Designing an antibody against a ribosome hibernation promoting factor

The target is ribosome hibernation promoting factor from Planctomycetota, possibly a single domain of it: MNSPMKINTIARHVELTQTIEEYVMKKAERLPRYFDRIESIEIIIDKSHHDFEIEVISYIEHGDPIVARSESQDMYACIDQCMDRAVRQLSDHKSRLQDRKHNTGS

The starting antibody Fv, numbered sequentially along each chain, is: VH: EVQLLESGGGLVQPGGSLRLSCAASGFTFSRYTTSWVRQAPGKGLEWVSAIRDDGGETYYADSVKGRFTISRDNSKNTLYLQMNSLRAEDTAVYYCAKGKFASGSFDFWGQGTLVTVSS VL: DIQMTQSPSSLSASVGDRVTITCRASQSVQILLNWYQQKPGKAPKLLIYAAAVLQSGVPSRFSGSGSGTDFTLTISSLQPEDFATYYCQQWLTDVVTFGQGTKVEIK

The predicted pose of the binder on its target:
Amino acid sequence: MNSPMKINTIARHVELTQTIEEYVMKKAERLPRYFDRIESIEIIIDKSHHDFEIEVISYIEHGDPIVARSESQDMYACIDQCMDRAVRQLSDHKSRLQDRKHNTGS
Amino acid sequence: EVQLLESGGGLVQPGGSLRLSCAASGFTFSRYTTSWVRQAPGKGLEWVSAIRDDGGETYYADSVKGRFTISRDNSKNTLYLQMNSLRAEDTAVYYCAKGKFASGSFDFWGQGTLVTVSS
Amino acid sequence: DIQMTQSPSSLSASVGDRVTITCRASQSVQILLNWYQQKPGKAPKLLIYAAAVLQSGVPSRFSGSGSGTDFTLTISSLQPEDFATYYCQQWLTDVVTFGQGTKVEIK
């Protein structure tokens, strides 16, 4: 419980500036707010022709990793869209666990 | 409904040439890296070549550099492999494979086409 | 090039057994390690990508773990349809490499 969650970014066919790396890290550090049982986060950024492709993979304590994916011609838009999707997926996962509690308590 | 259908395999003499084709359907071909992977009879998988979505970047295994050329025609949803200076060790089933986004994996494969290089 | 070495090269197991296959990279591939299943006469099928993410339609008895250089594929309770050859694969930069394969046979 006490070790910091590991967040790692992997750049394929693209060089990330320090500013972009810090932006990605700042966004990813907020993900545990939406579901707290994340063991690690891996972020894969790739570029093909005109598009950036991003996957944000949240490796959770129990169950399959939660995967968000996005693509865009704009790097920052791609990061934002992918992180927003990751937030929604983590929130939905948490809600499904809470709905089981509510249905049982009802 | 992702489908990849290889063709163009056959029997060829050492030093000969063949051109393989892979017809793709059921996905937006132009957005994905595609690859050729081969398997000699009774042996493991060996990657041959890959080409990025627009054709601007190509990659080759050392064993085929200078002899094989990968290309694609996005208007025809078709991947190609031009194989020149063929050798007996090029004998294999050649698979066409679709790349999955950023992970570097191949999520769909064709059933392969057999290339036999024999005197 | 990054060499991928699988262990064991083959194994015999019974239905219901827990099976573990390892893959070692000669240098770090981070989490960009994928697993495939291939049955005789068939094309390979993606099982796991990014070390631990199950491909859609893959049974939950399959799991993957690891990062860096050491990776494991686990089948928690072997089924008759799981007798096949398994390959690991990396594509970190510009060259793709596969492990030599692990054949899982009926005991």
């Amino acid at each position: 419980m006490n070790s910091p969650m590991k967040i790692n970014t992997i750049a394929r066919h693209v060089e990330l500036t320090q500013t972009i790396e810090e932006y990605v890290m700042k966004k990813a550090e907020r993900l545990p707010r939406y579901f707290d049982r994340i063991e690690s986060i891996e972020i894969i950024i790739d570029k093909s022709h005109h598009d950036f492709e991003i996957e944000v993979i949240s490796y959770i304590e129990h169950g399959d990793p939660i995967v968000a994916r996005s693509e865009s011609q704009d790097m920052y838009a791609c990061i934002d869209q992918c992180m927003d999707r990751a937030v929604r997926q983590l929130s939905d996962h948490k809600s499904r666990l809470q709905d089981r509690k509510h249905n049982t308590g009802s | 409904e992702v489908q990849l259908l290889e063709s163009g395999g056959g029997l060829v003499q050492p030093g000969g040439s063949l051109r393989l084709s892979c017809a793709a359907s059921g996905f937006t071909f132009s957005r994905y890296t595609t690859s050729w992977v081969r398997q000699a009879p009774g042996k493991g998988l060996e990657w041959v070549s890959a080409i990025r979505d627009d054709g601007g970047e190509t990659y080759y295994a050392d064993s085929v550099k200078g002899r094989f050329t990968i290309s694609r025609d996005n208007s025809k949803n078709t991947l190609y492999l031009q194989m020149n200076s063929l050798r007996a060790e090029d004998t294999a089933v050649y698979y066409c494979a679709k790349g999955k986004f950023a992970s570097g994996s191949f999520d769909f494969w064709g059933q392969g086409t057999l290339v036999t290089v024999s005197s | 090039d990054i060499q991928m070495t699988q262990s064991p090269s083959s194994l015999s197991a019974s239905v219901g057994d827990r099976v573990t296959i390892t893959c070692r990279a000669s240098q770090s591939v981070q989490i960009l390690l994928n697993w495939y299943q291939q049955k005789p006469g068939k094309a390979p099928k993606l099982l796991i990508y990014a070390a631990a993410v199950l491909q859609s339609g893959v049974p939950s008895r399959f799991s993957g773990s690891g990062s860096g250089t050491d990776f494991t594929l686990t089948i928690s309770s072997l089924q008759p349809e799981d007798f096949a050859t398994y390959y690991c694969q990396q594509w970190l930069t510009d060259v793709v490499t596969f492990g030599q394969g692990t054949k899982v046979e009926i005991k």

All structures and binding effects described here are predicted by computation, and none has been measured.

What happens when heavy-chain Asp53Thr is combined with light-chain Ile31Leu?

Result: The modelled interface deteriorates sharply, and the starting design remains the incumbent. In that design, Asp53 in CDR-H2 hydrogen-bonds to target Ser48, while Ile31 in CDR-L1 rests against target Ile10, Glu42 and Ile44. The candidate cannot be placed reliably on the target, so its contacts are unknown and neither mutation can be singled out.

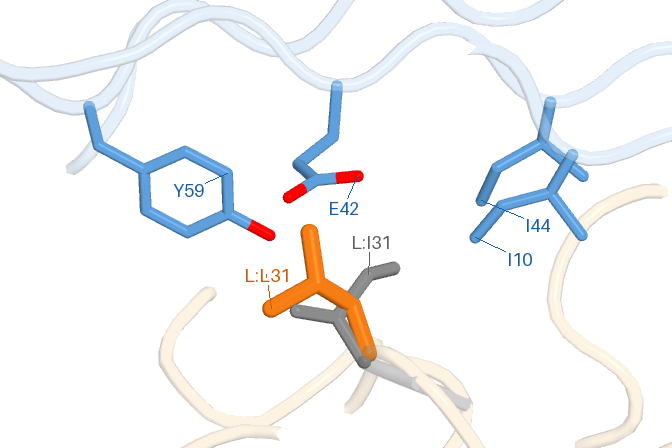
Light-chain Ile31Leu, overlaid on the starting pose near target Ile10, Glu42 and Ile44, with the old side chain gray, the new one orange and target residues blue. Each close-up shows one of several predicted models, with close polar atoms joined by dashes; some don't hold up in repeat predictions, and the text doesn't count them.

How do light-chain Ala52Phe and Thr93Ser fare?

Result: The calculation disfavors them. Phe52 in CDR-L2 lies against target Tyr59, as alanine does, and Ser93 in CDR-L3 keeps the backbone hydrogen bond to target His13. Packing around that histidine even increases, so the contacts do not explain the decline.

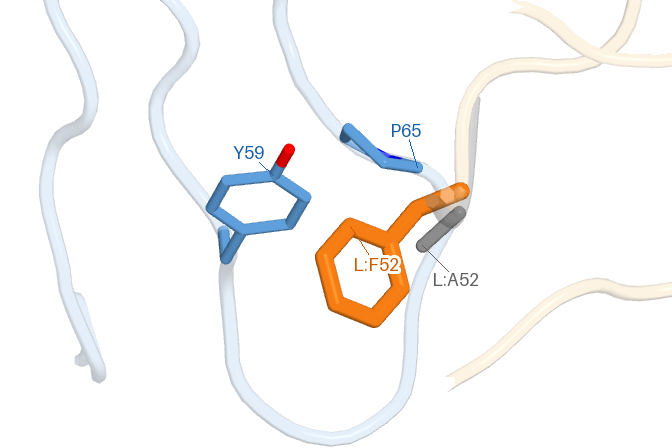
Light-chain Ala52Phe beside target Tyr59 and Pro65.

What is the effect of light-chain Val53Ala with Gln55Glu?

Result: This candidate is strongly disfavored by the calculation. Val53 in CDR-L2 covers a hydrophobic patch formed by target Ile57, Pro65 and Val67, whereas alanine reaches only the proline. Light-chain position 55 makes no lasting contact in either form. The lost packing is the likelier cause, although the added charge may contribute.

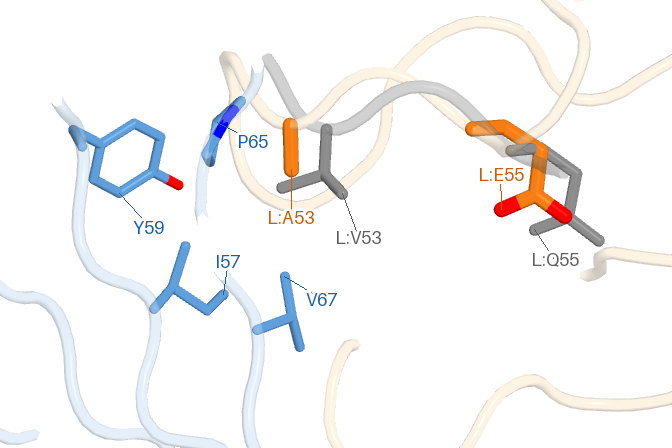
Light-chain Val53Ala and Gln55Glu with target Ile57, Pro65 and Val67.

What follows from heavy-chain Asp54Ser and light-chain Ala50Ser?

Result: The modelled interface deteriorates greatly. Ser54 in CDR-H2 still touches target His49 but lacks the aspartate's hydrogen bond to it. Ser50 in CDR-L2 keeps its backbone bond to target Tyr59, and heavy-chain Arg31 gains a salt bridge to target Asp51. The missing hydrogen bond may matter, but a later candidate loses it without penalty, so the explanation is incomplete.

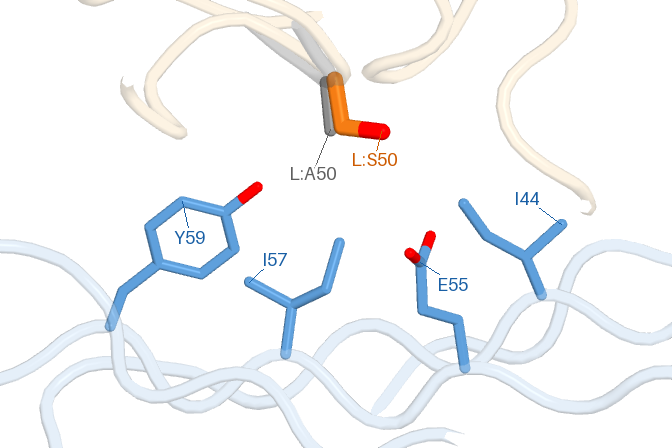
Light-chain Ala50Ser among target Ile44, Glu55, Ile57 and Tyr59.

How does the calculation treat light-chain Leu32Phe plus Leu92Ile?

Result: It disfavors the pair heavily. Phe32 in CDR-L1 meets the same target residues as leucine, namely Ile10, Arg12 and Ile44, and position 92 in CDR-L3 still only grazes target Arg12. Heavy-chain Arg31 picks up target Asp51, but light-chain Gln30 loses its hydrogen bond to target Asn8. The bulkier ring may be shifting CDR-L1.

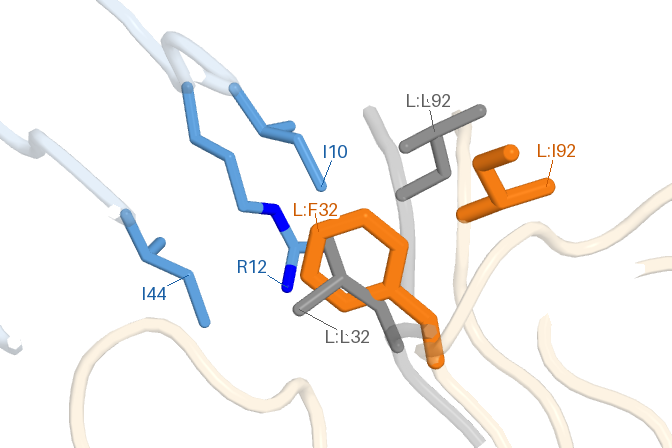
Light-chain Leu32Phe and Leu92Ile near target Ile10, Arg12 and Ile44.

What do heavy-chain Arg31Lys and Tyr32Lys do together?

Result: The modelled interface improves, and this candidate becomes the incumbent. In CDR-H1, Arg31 forms a salt bridge with target Glu71, while Lys31 bridges to both Glu71 and Asp51. Lys32 brushes target Glu53, where tyrosine has no persistent partner. Heavy-chain Asp53 also gains a bond to the backbone of target His49, and heavy-chain Phe101 reaches target Ile54. Extra positive charge on flexible side chains plausibly suits this acidic patch.

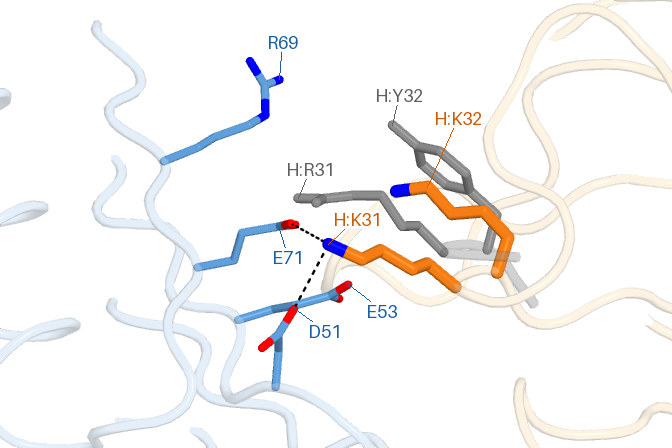
Heavy-chain Arg31Lys and Tyr32Lys facing target Asp51, Glu53 and Glu71.

How do heavy-chain Phe101Tyr and light-chain Leu32Ile compare with the incumbent?

Result: They are disfavored by the calculation. Phe101 in CDR-H3 lies across target Glu53, Ile54, Arg69, Ser70 and Glu71. Tyrosine sits instead against target Ser48 and Glu53, with backbone bonds to Arg12 and Glu53. Light-chain Ile32 keeps leucine's partners, but heavy-chain Lys31 loses target Glu71 and heavy-chain Tyr59 loses its bond to target His13. The added hydroxyl may push the ring from its seat.

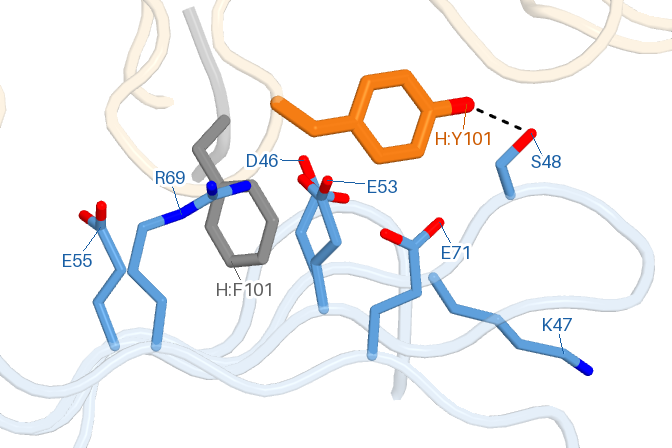
Heavy-chain Phe101Tyr with target Ser48, Glu53, Arg69 and Glu71.

What comes of heavy-chain Glu57Ile and Tyr59Asn?

Result: The modelled interface is essentially unchanged, and the incumbent stays. Both CDR-H2 positions let go of target His13, which Glu57 skims and Tyr59 hydrogen-bonds. Heavy-chain Arg52 loses its salt bridge to target Asp46 but escapes the like charge of target Arg12. Heavy-chain Asp53 loses its bond to target Ser48, while new backbone bonds form to target Ser48 and Glu55. Gains and losses seem to cancel.

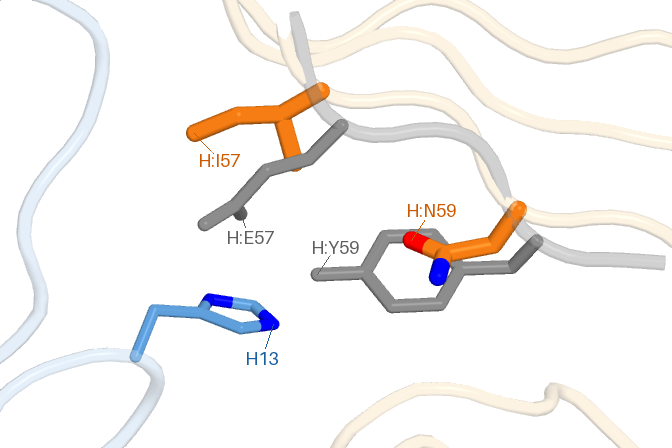
Heavy-chain Glu57Ile and Tyr59Asn beside target His13.

Where do heavy-chain Arg52Ser and light-chain Val53Trp lead?

Result: The calculation strongly disfavors them and finds no dependable binding arrangement. In the incumbent, Arg52 in CDR-H2 engages target His13, Asp46 and the Lys47 backbone, a span too long for serine. Tryptophan may also be oversized for the hydrophobic patch under light-chain Val53. Either mutation could be responsible.

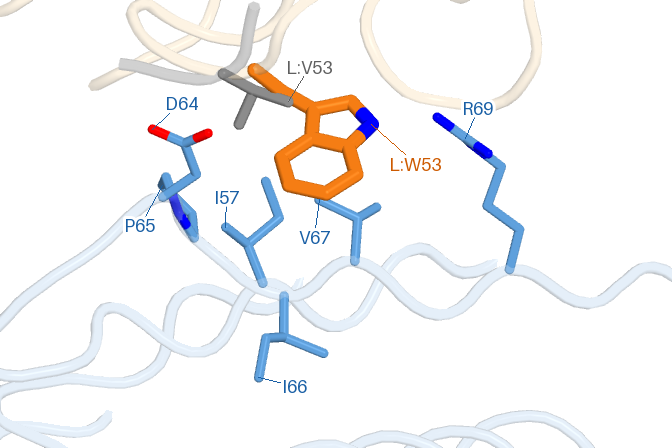
Light-chain Val53Trp near target Ile57, Pro65 and Val67.

What happens with heavy-chain Phe101His and light-chain Ala52Leu?

Result: The modelled interface deteriorates. Of phenylalanine's target partners, the smaller, more polar histidine keeps only Glu53. Leu52 touches target Tyr59 but gives up alanine's contact with Pro65. Heavy-chain Lys31 also loses its salt bridges. As with tyrosine, a polar ring at heavy-chain position 101 appears to fit less well, though neither is tested alone.

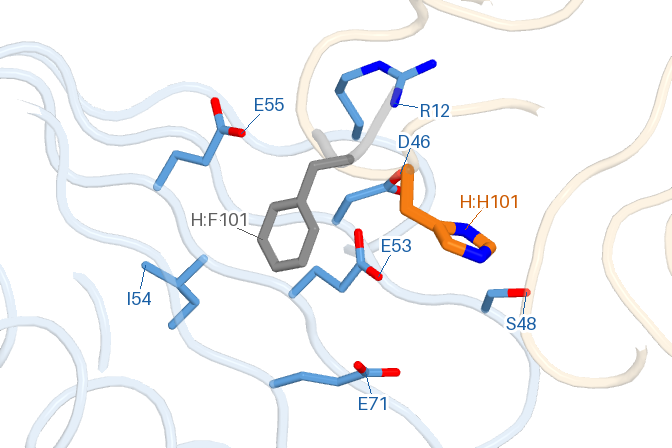
Heavy-chain Phe101His with target Glu53, Ile54 and Glu71.

How does the pairing of heavy-chain Asp53Ile and Asp54Glu perform?

Result: The calculation is roughly neutral, so neither mutation is kept. Ile53 bonds to target Ser48 through its backbone and nestles against Ser48, His49 and Asp51. Glu54 touches target His49 without the former hydrogen bond, and heavy-chain Lys31 loses target Glu71. Broader packing may offset the lost polar contacts.

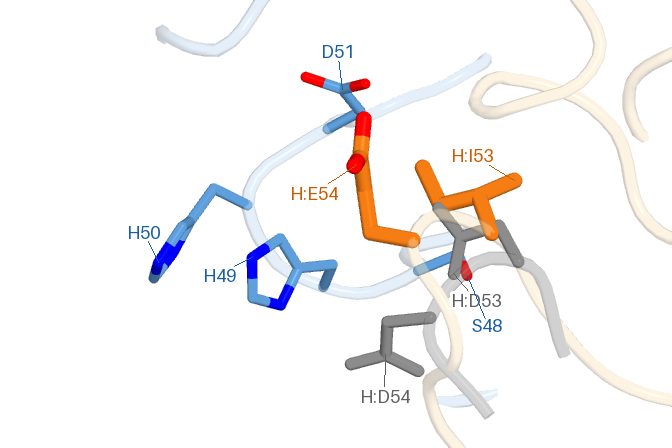
Heavy-chain Asp53Ile and Asp54Glu along target Ser48, His49, His50 and Asp51.

What is the outcome of heavy-chain Ala102Ser with light-chain Gln30Asn?

Result: This pair is disfavored by the calculation. Ser102 in CDR-H3 contacts target Ile44 and Asp46 but loses alanine's backbone bond to target Arg12. Asn30 in CDR-L1 preserves the contacts with target Asn8 and Ile10. Heavy-chain Lys31 and Tyr59 also part from target Glu71 and His13, respectively. A backbone bond lost after a side-chain change suggests that CDR-H3 has moved.

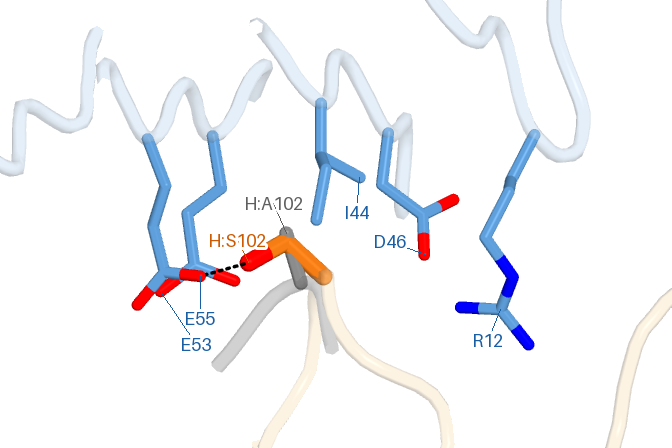
Heavy-chain Ala102Ser near target Arg12, Ile44 and Asp46.

What results from heavy-chain Gly104Ala and light-chain Gln30Glu?

Result: The calculation favors this candidate, which takes over as incumbent. Ala104 in CDR-H3 only skims target Arg12, as glycine does. Glu30 keeps the hydrogen bond to target Asn8 and the contact with Ile10, but sits near the like charge of Glu42, and light-chain Val53 loses target Ile57. These contacts do not account for the gain. Replacing glycine might stiffen CDR-H3 helpfully.

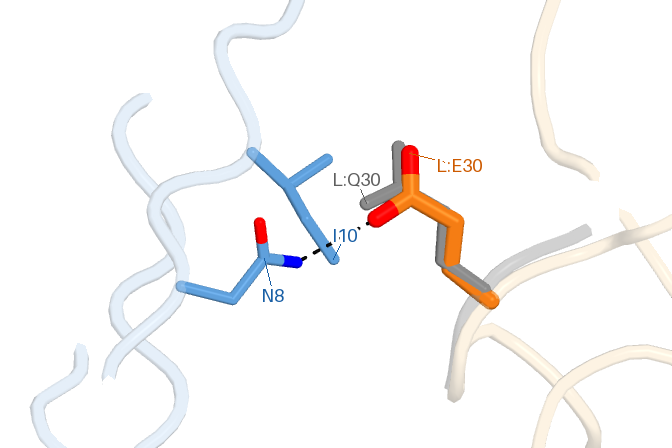
Light-chain Gln30Glu beside target Asn8 and Ile10.

How do light-chain Ala52Glu and Leu54Met affect the design?

Result: The modelled interface deteriorates severely. In CDR-L2, Glu52 retains target Tyr59 but loses Pro65, and Met54 drops leucine's contact with target Asp64. Light-chain Val53 regains target Ile57, while light-chain Ile31 loses Ile44. Aromatic, aliphatic and acidic replacements for light-chain Ala52 have all accompanied a decline, suggesting that a small side chain fits best.

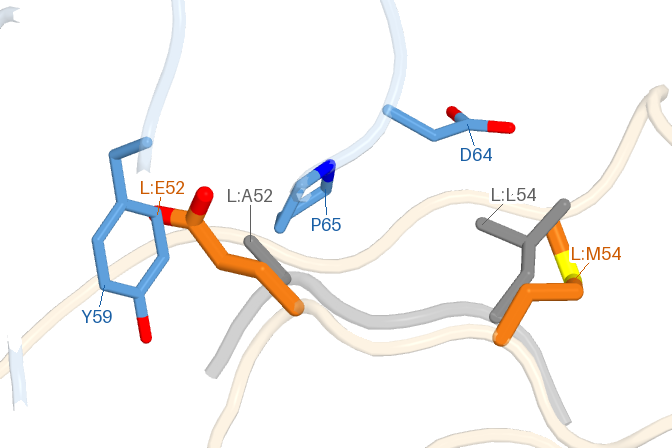
Light-chain Ala52Glu and Leu54Met with target Tyr59, Asp64 and Pro65.

What does heavy-chain Lys100Ser with light-chain Val95Ile bring?

Result: The modelled interface improves, and both mutations enter the incumbent. Lys100 in CDR-H3 sits near the positive charge of target Arg69, whereas serine makes no lasting contact. Position 95 in CDR-L3 has no regular target partner before or after. Heavy-chain Lys32 now forms a salt bridge with target Glu53 and light-chain Leu92 gains a backbone bond to target Arg12, although light-chain Ile31 loses Ile44. Relief of repulsion is a plausible cause.

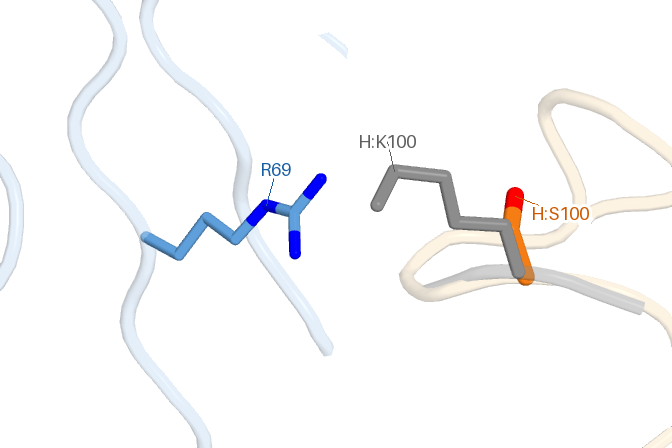
Heavy-chain Lys100Ser near target Arg69.

What happens on introducing heavy-chain Ala102Arg and light-chain Leu92Phe?

Result: They are heavily disfavored by the calculation. Arg102 gains a salt bridge to target Glu55, but approaches the positive Arg69 and forfeits alanine's backbone bonds to target Arg12 and Glu53. Heavy-chain Lys32 loses its salt bridge too, while light-chain Phe92 keeps its backbone bond to target Arg12. As with serine, replacing heavy-chain Ala102 seems to unseat the loop.

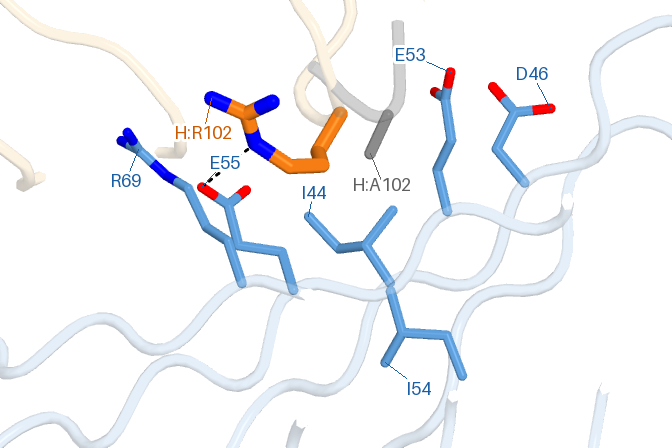
Heavy-chain Ala102Arg among target Glu53, Glu55 and Arg69.

How does the design respond to heavy-chain Lys31Ser and Lys32Tyr?

Result: The modelled interface deteriorates, and the lysines stay. Ser31 merely grazes target Glu53, giving up the salt bridges to Asp51 and Glu71 and the contact with His50. Tyr32, the starting residue, cannot replace the salt bridge to target Glu53. Light-chain Tyr49 also loses its bond to target Glu55. This supports the inference that the acidic patch rewards positive charge.

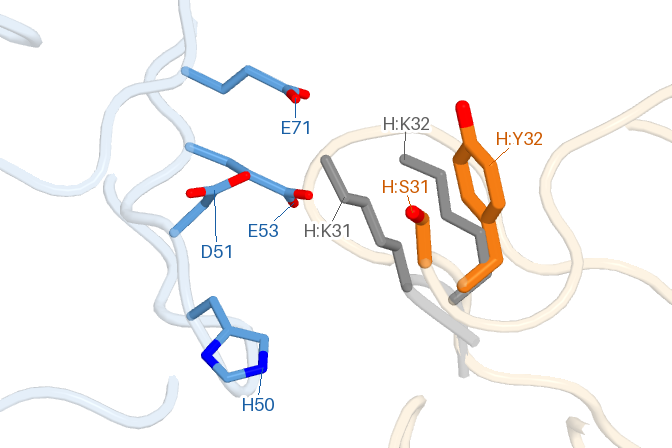
Heavy-chain Lys31Ser and Lys32Tyr with target His50, Asp51, Glu53 and Glu71.

The best design overall carries heavy-chain Arg31Lys, Tyr32Lys, Lys100Ser and Gly104Ala with light-chain Gln30Glu and Val95Ile. The calculation favors it strongly over the start and models its interface with confidence: VH: EVQLLESGGGLVQPGGSLRLSCAASGFTFSKKTTSWVRQAPGKGLEWVSAIRDDGGETYYADSVKGRFTISRDNSKNTLYLQMNSLRAEDTAVYYCAKGSFASASFDFWGQGTLVTVSS VL: DIQMTQSPSSLSASVGDRVTITCRASQSVEILLNWYQQKPGKAPKLLIYAAAVLQSGVPSRFSGSGSGTDFTLTISSLQPEDFATYYCQQWLTDIVTFGQGTKVEIK

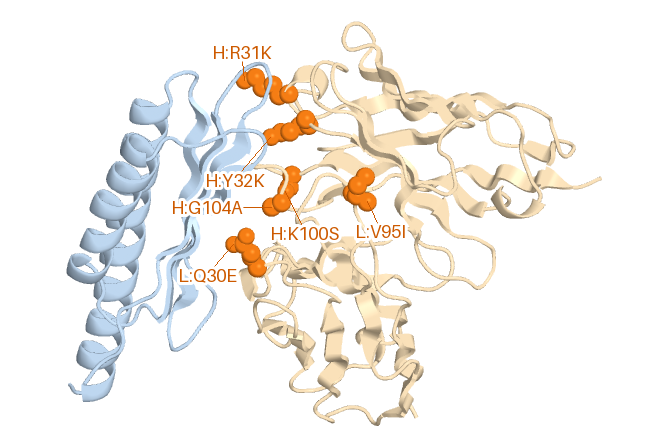
The final complex, with the target pale blue, the binder pale orange and side chains that differ from the start as orange spheres.

Because mutations come in pairs, preferences at single positions remain inferences. The predictions favor lysines at heavy-chain 31 and 32, facing target Asp51, Glu53 and Glu71. In CDR-H3 they favor an uncharged residue at 100, phenylalanine at 101 and alanine at 102, whose backbone bonds to target Arg12 and Glu53. Heavy-chain Arg52 appears worth keeping for its reach to target His13 and Lys47, while heavy-chain 53, 54, 57 and 59 accept some paired substitutions.

On the light chain, the predictions favor a hydrogen-bonding residue at 30 for target Asn8, Ile31 and Leu32 over target Ile10, alanines at 50 and 52 beside target Tyr59, and a medium hydrophobic residue at 53 for target Ile57, Pro65 and Val67. They argue against positive charge near target Arg69, polar rings at heavy-chain 101, and added bulk at heavy-chain 102 or light-chain 52.